# Fitting a nanobody to a helix-turn-helix protein

The site on this helix-turn-helix domain-containing protein from Amycolatopsis posed a mixed chemical problem. Its helices presented leucines and a tryptophan among polar groups, so a partner had to cover greasy surface without stranding hydrogen-bonding atoms away from water. All structures and effects on binding described here came from computation rather than experiment.

Target sequence: MSYTEFCDAGSSVFLTIRQTAWLLGVSESRVSWAIRVGLLRAVRRRSRVAIPVADVQRVLAGGDVR

Starting nanobody: EVQLVESGGGVVQPGGSLRLSCVASRIEFISHTMAWYRQTPGNQRDWLATITSNGFALYADSVKGRFTVSRDNAKNTVYLQMNSLRPEDTALYYCRDLNYLYWGQGTLVTVSS

Computed backbone of the complex, before any changes:
Amino acid sequence: MSYTEFCDAGSSVFLTIRQTAWLLGVSESRVSWAIRVGLLRAVRRRSRVAIPVADVQRVLAGGDVR
Amino acid sequence: EVQLVESGGGVVQPGGSLRLSCVASRIEFISHTMAWYRQTPGNQRDWLATITSNGFALYADSVKGRFTVSRDNAKNTVYLQMNSLRPEDTALYYCRDLNYLYWGQGTLVTVSS
């Protein structure tokens, strides 16, 4: 799945750990930490961890994963 | 040292458009995720848009469809195209390097009739 195809499909739904790290400007391990401590929700979709776009938007708006 | 310099702010009537620019001084810009925020006096900074190094953009619901973030990696510049401006868009606009958590000094946008 290309980045562009995922962006179209996930514009209102979900992001991967890698995409979340890109959007937040942090490492993937920092995203995993944020999931573990409850700053980001994670659900399993098609054998992958998926993070709701709304959670990423919330972190960008005022949350801190750093 | 990283320096971010915003420009393009000014006074515009409701319904108007402005394009903001943010020039970064570091060569690593091409690999960084950049964002735009705005702030009114007495309030916290509001996130508006984020753009990744490869051009993927995410927007706050309040500006989706009116604002477009873009980047020109050859010029180390990120842009915010603001259309259909409203008086509530009046604010100090900042760019931010999300990889280094650095802020610019801001550029003022005033939307008034």

Residues are numbered sequentially along each chain, not by an antibody scheme. At the start, the nanobody's second binding loop, CDR2, lay against target Tyr3, Cys7, Trp22, Leu23 and Gln57, while CDR3 reached target Leu24, Gly25 and Arg66. Nanobody Thr33 and Tyr37 hydrogen-bonded to the target's backbone. Each round altered the baseline, the best nanobody so far.

## Round 1: leucine 98 to lysine, leucine 101 to phenylalanine

The pair ranked worse than the starting design. These CDR3 leucines had rested on target Leu24 and Arg66, respectively, and the variant could not be placed reliably. A charge beside Leu24 may have been costly, but neither change was isolated.

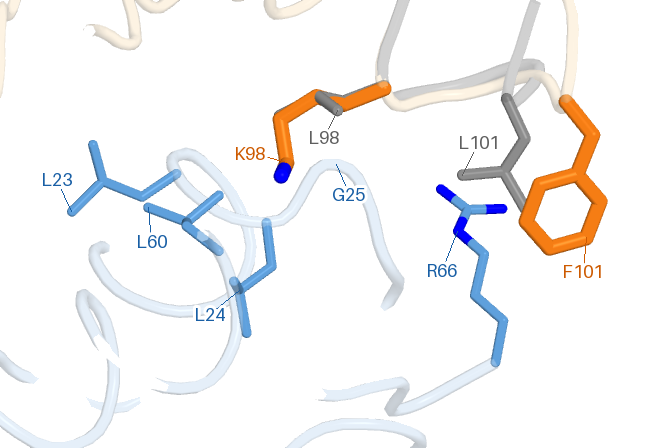
Leucine 98 to lysine and leucine 101 to phenylalanine, overlaid on the earlier pose, with old side chains gray, new ones orange and target residues, including Leu24 and Arg66, blue. These views use one predicted model apiece and draw its polar contacts as dashes; a bond that most other predictions lack is treated as absent in the text.

## Round 2: asparagine 54 to proline, alanine 57 to threonine

Predicted affinity was higher, and both changes entered the baseline. In CDR2, Asn54 had touched target Tyr3, whereas Pro54 lay against target Trp22; position 57 had no lasting contact before or after. Proline rings often sit well on aromatic faces, although the gain could not be assigned to one change.

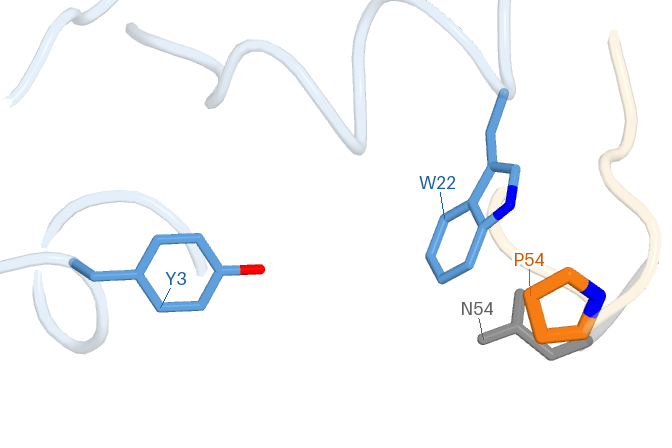
Asparagine 54 to proline, with target Tyr3 and Trp22.

## Round 3: leucine 98 to glutamate, asparagine 99 to leucine

This variant ranked far worse. Leu98 had skirted a largely nonpolar patch, while Asn99 had met target Gly25 and made a backbone hydrogen bond to target Arg66. No dependable complex emerged, perhaps because glutamate was hard to accommodate among the target's leucines, though either change could have contributed.

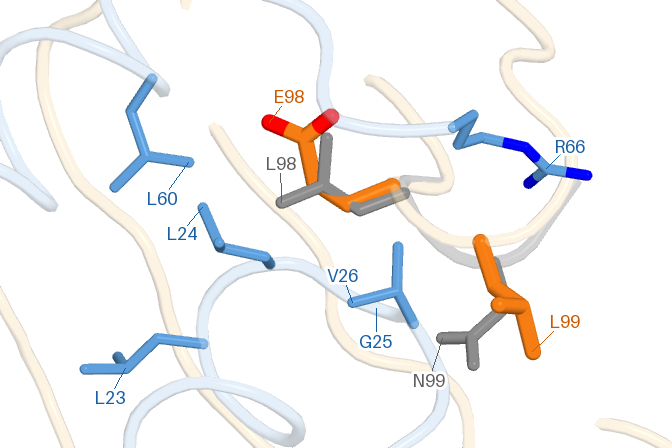
Leucine 98 to glutamate and asparagine 99 to leucine, overlaid on the earlier pose near target Leu24, Gly25 and Arg66.

## Round 4: tyrosine 59 to leucine, leucine 98 to lysine

Together these gave much lower predicted affinity. Tyr59 in CDR2 had bonded to target Gln57 through its backbone, which leucine could in principle also do. Suspicion therefore fell on another charge at position 98, but the variant's placement was too uncertain to confirm it.

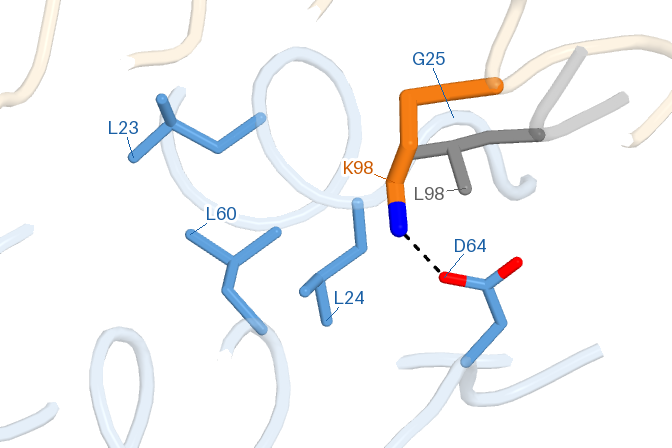
Leucine 98 to lysine, with target Leu23, Leu24 and Leu60.

## Round 5: phenylalanine 56 to isoleucine

Isoleucine ranked far worse than the baseline. Phe56 in CDR2 had leaned on target Leu15 and Leu23, and its replacement left no convincing binding arrangement. Both side chains are hydrophobic, which suggested a mismatch of shape in this version of the loop.

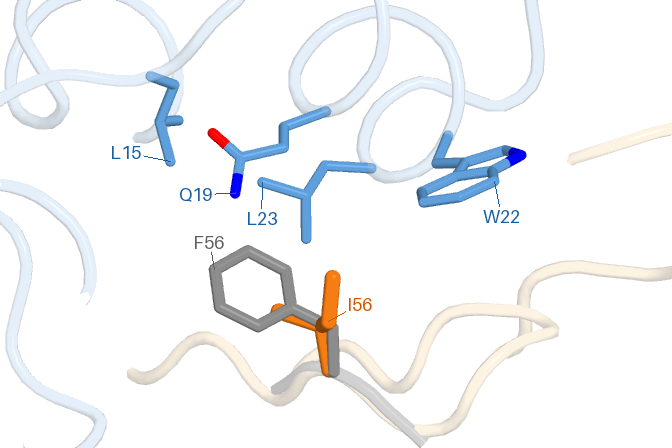
Phenylalanine 56 to isoleucine, overlaid on the earlier pose near target Leu15 and Leu23.

## Round 6: threonine 50 to aspartate

Predicted affinity fell steeply. Thr50 in CDR2 had sat against target Leu23, and the variant found no reliable position. Aspartate there would probably have had to shed water for a hydrocarbon neighbour that offered its charge nothing.

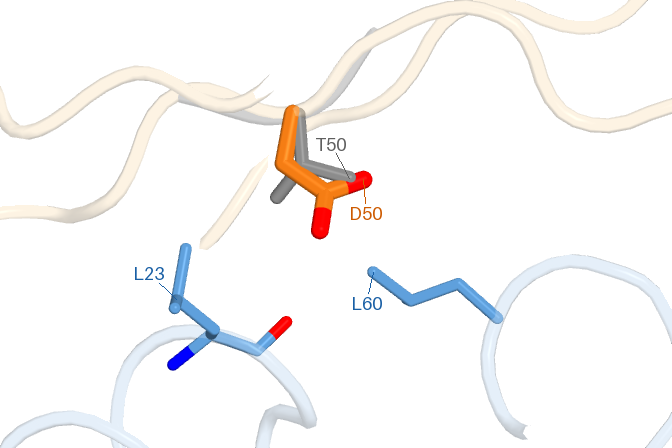
Threonine 50 to aspartate, overlaid on the earlier pose near target Leu23 and Leu60.

## Round 7: tyrosine 59 to histidine

The ranking was about the same, and tyrosine stayed. Its backbone hydrogen bond to target Gln57 gave way to a glancing contact from histidine, suggesting that neither that bond nor the tyrosine ring was decisive.

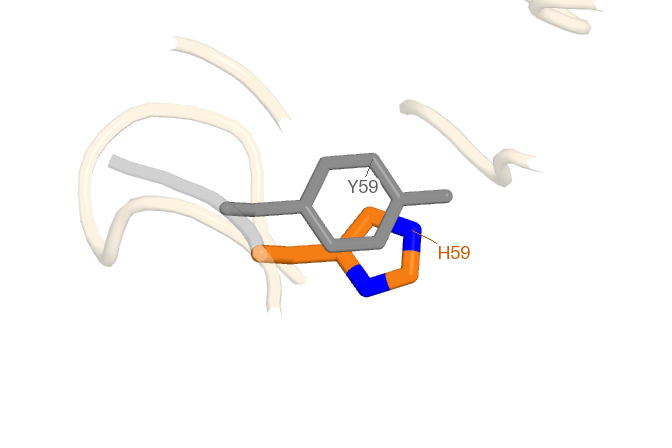
Tyrosine 59 to histidine, with no target residue near enough to draw.

## Round 8: threonine 52 to asparagine

With asparagine, the design ranked far worse. Thr52 in CDR2 had nestled against target Trp22 and Leu23; the variant had no trustworthy pose. Threonine's compact shape and methyl group plausibly suited this spot better than a longer, polar amide.

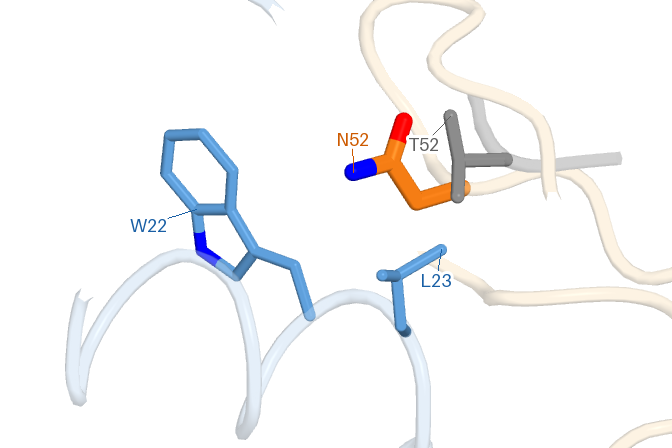
Threonine 52 to asparagine, with target Trp22 and Leu23.

## Round 9: leucine 98 to valine

Predicted affinity was lower, so leucine remained. Leu98 had grazed target Leu23, Leu24, Gly25, Leu60 and Arg66, whereas valine settled on Leu24. Leucine's longer reach may have mattered, but the contacts did not clearly explain the loss.

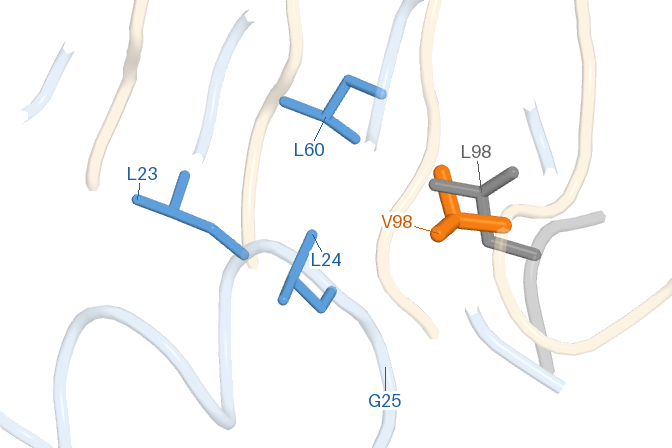
Leucine 98 to valine, with target Leu23, Leu24, Gly25 and Leu60.

## Round 10: serine 53 to proline

This change ranked better and was carried forward. Ser53 had made no persistent contact, and proline only brushed target Trp22. So light a touch suggested an indirect benefit, perhaps a stiffening of CDR2 beside Pro54.

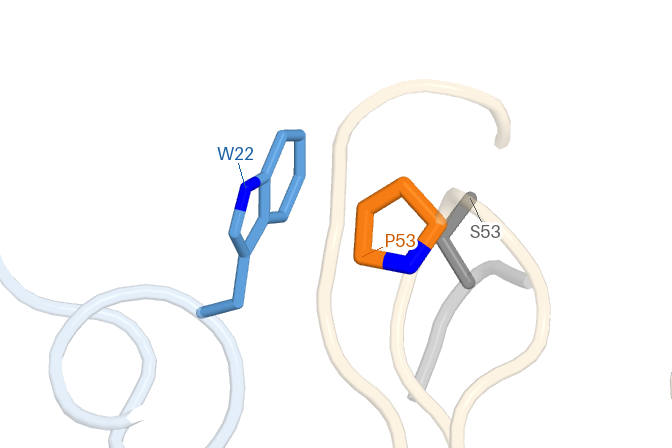
Serine 53 to proline, with target Trp22.

## Round 11: asparagine 99 to threonine

Predicted affinity hardly moved, and the baseline stood. Asn99 had rested on target Gly25, while threonine merely skimmed Gly25 and Arg66. Close packing here apparently contributed little.

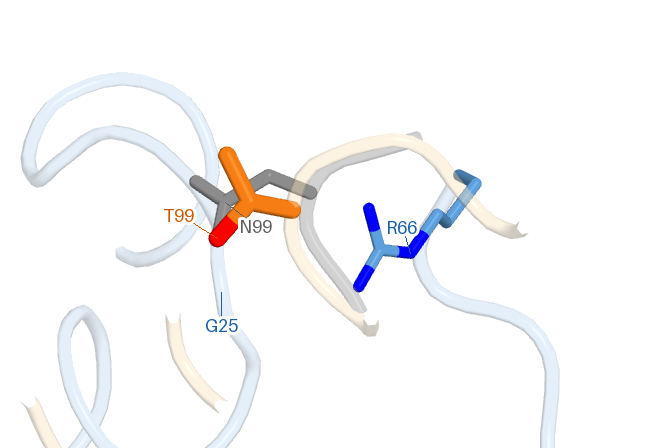
Asparagine 99 to threonine, with target Gly25 and Arg66.

## Round 12: threonine 52 to isoleucine, phenylalanine 56 to leucine

The double change ranked far worse, and no credible complex was obtained. Thr52 had still contacted target Trp22 and Leu23, whereas Phe56 by now lacked a steady partner. Crowding at position 52 would fit the asparagine result too, although Leu56 could not be cleared of blame.

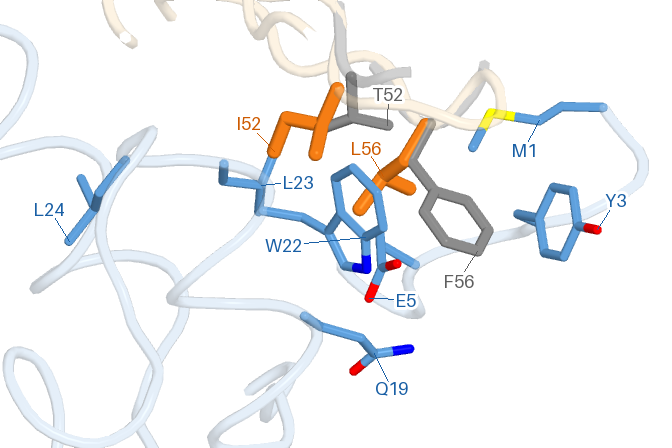
Threonine 52 to isoleucine and phenylalanine 56 to leucine, overlaid on the earlier pose near target Tyr3, Trp22 and Leu23.

## Round 13: phenylalanine 56 to isoleucine

This time predicted affinity was higher, and Ile56 joined the baseline. Where phenylalanine had been disengaged, isoleucine met target Ala9 and Leu23, and the pose shifted. Nanobody Thr57 gained backbone-to-backbone hydrogen bonds with target Cys7 and Ala9, and nanobody Leu58 also reached that alanine.

The same change had ranked far worse in round 5, when the baseline differed only in having serine at position 53. Pro53 had presumably altered how the loop sat, allowing a smaller, branched side chain to bring the two backbones together.

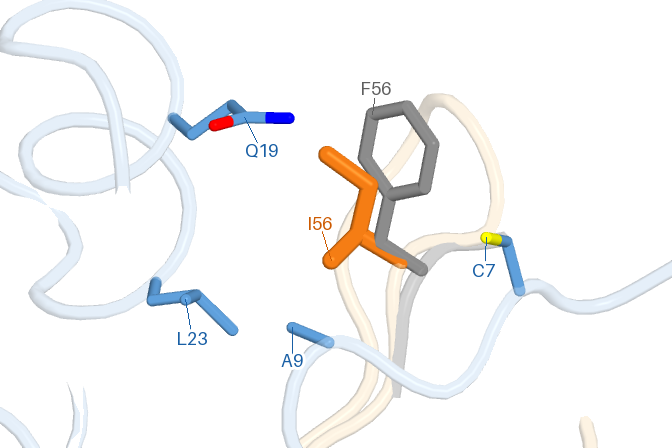
Phenylalanine 56 to isoleucine, with the old nanobody overlaid on the new pose near target Cys7, Ala9 and Leu23.

## Round 14: threonine 57 to valine

Valine ranked about level with threonine and was not adopted. It preserved the contact with target Phe6 and both backbone bonds, and additionally touched target Asp8. The threonine hydroxyl thus seemed dispensable, as expected for bonds made by the main chain.

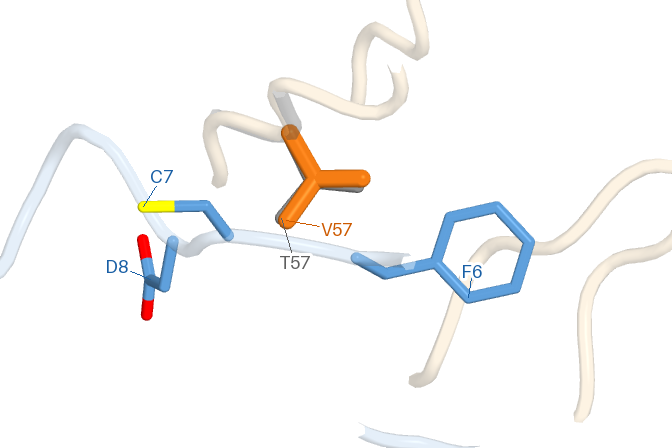
Threonine 57 to valine, with target Phe6, Cys7 and Asp8.

## Round 15: isoleucine 51 to tyrosine

Predicted affinity was essentially unchanged, so Ile51 stayed in CDR2. Tyrosine gave up its contact with target Phe6. In CDR3, Leu98 gained a backbone hydrogen bond to target Arg66, while the packing against target Leu24 and Gly25 disappeared. These gains and losses may have cancelled.

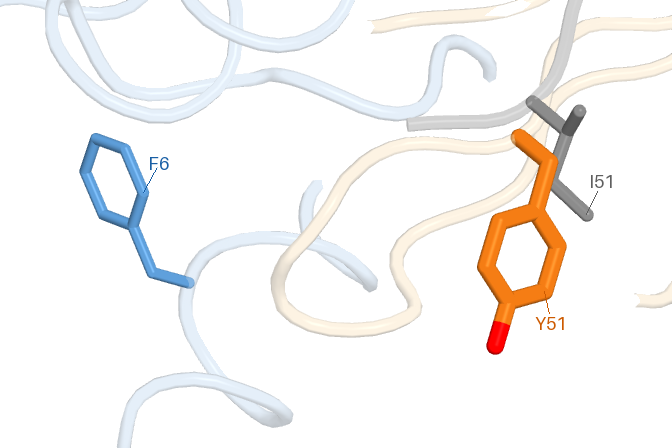
Isoleucine 51 to tyrosine, with target Phe6.

## Round 16: tyrosine 59 to leucine

The variant ranked much like the baseline, which was retained. Leucine lost tyrosine's contact with target Asp8 but kept the backbone bond to target Gln57. This tolerance pointed toward Lys98 as the problem in round 4, although the baseline had since changed.

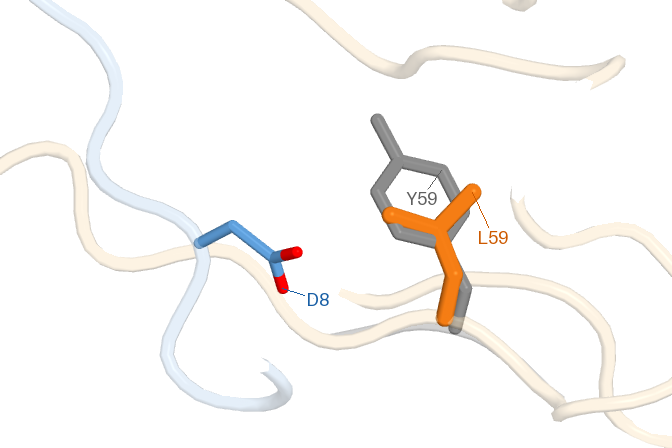
Tyrosine 59 to leucine, with target Asp8.

## Round 17: proline 54 to leucine

Leucine lowered the predicted affinity. Pro54 had lain against target Trp22, whereas its replacement held no stable contact. Hydrophobicity alone seemed insufficient; proline's ring shape or its restraint on the backbone probably mattered.

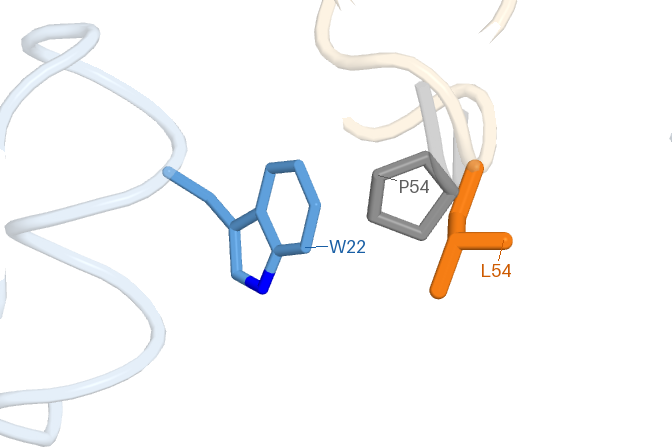
Proline 54 to leucine, with target Trp22.

## Round 18: proline 54 to methionine, leucine 101 to phenylalanine

These changes ranked far worse. The original residues had contacted target Trp22 and Arg66, respectively, and the new complex could not be modelled with confidence. Losing proline was a likely contributor, but Phe101, never tested alone, may have added to the cost.

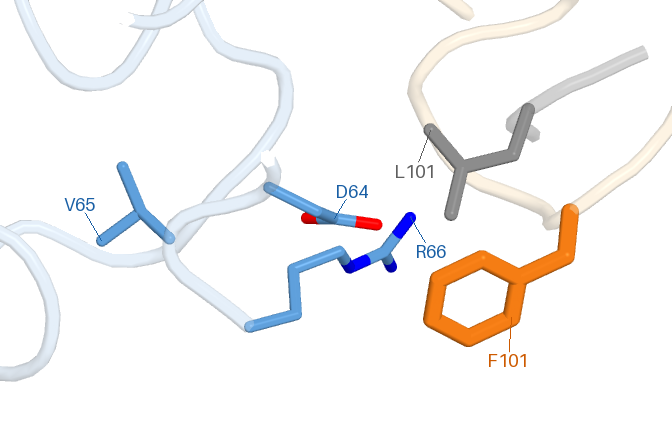
Leucine 101 to phenylalanine, with target Asp64, Val65 and Arg66.

## Round 19: threonine 33 to valine

Predicted affinity was far lower. Thr33 in CDR1 had touched target Leu23 and hydrogen-bonded to the backbone of target Trp22; with valine, no reliable pose remained. Valine has nearly the same shape but lacks the hydroxyl, which implicated that bond.

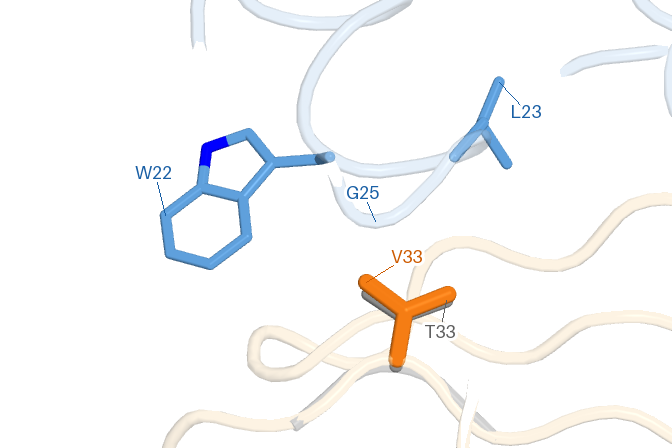
Threonine 33 to valine, overlaid on the earlier pose near target Trp22, Leu23 and Gly25.

## The final design and the demands of the site

The best design came from round 13: EVQLVESGGGVVQPGGSLRLSCVASRIEFISHTMAWYRQTPGNQRDWLATITPPGITLYADSVKGRFTVSRDNAKNTVYLQMNSLRPEDTALYYCRDLNYLYWGQGTLVTVSS

It carried serine 53 to proline, asparagine 54 to proline, phenylalanine 56 to isoleucine and alanine 57 to threonine. It ranked far better than the start, and its interface was predicted with moderate confidence. Its framework also took part, with Trp47 against target Gln57, Leu60 and Ala61, and Lys64 forming a salt bridge with target Asp8.

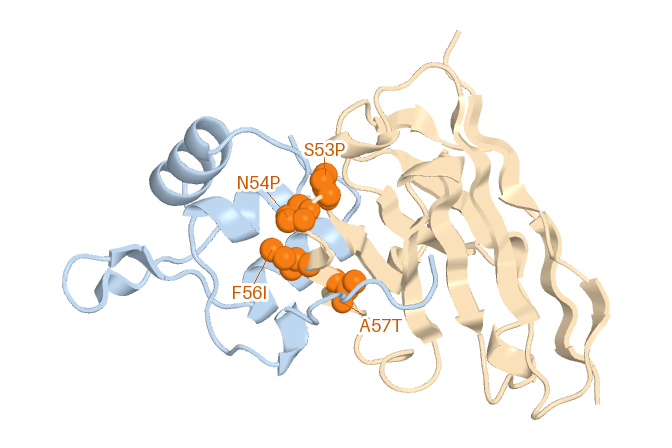
The final complex, with the target pale blue, the nanobody pale orange and side chains that differ from the start as orange spheres.

The predictions favored compact nanobody side chains around target Trp22 and Leu23: a hydrogen-bonding threonine at 33, threonines at 50 and 52, and prolines at 53 and 54. Isoleucine at 56 was favored only once Pro53 was present, and it came with backbone pairing to target Cys7 and Ala9. Leucine was preferred at nanobody position 98, while 51, 57, 59 and 99 tolerated the single replacements tried. The predictions argued against introducing charge beside the target's leucines, enlarging residue 52, replacing Pro54 or removing the hydroxyl of Thr33.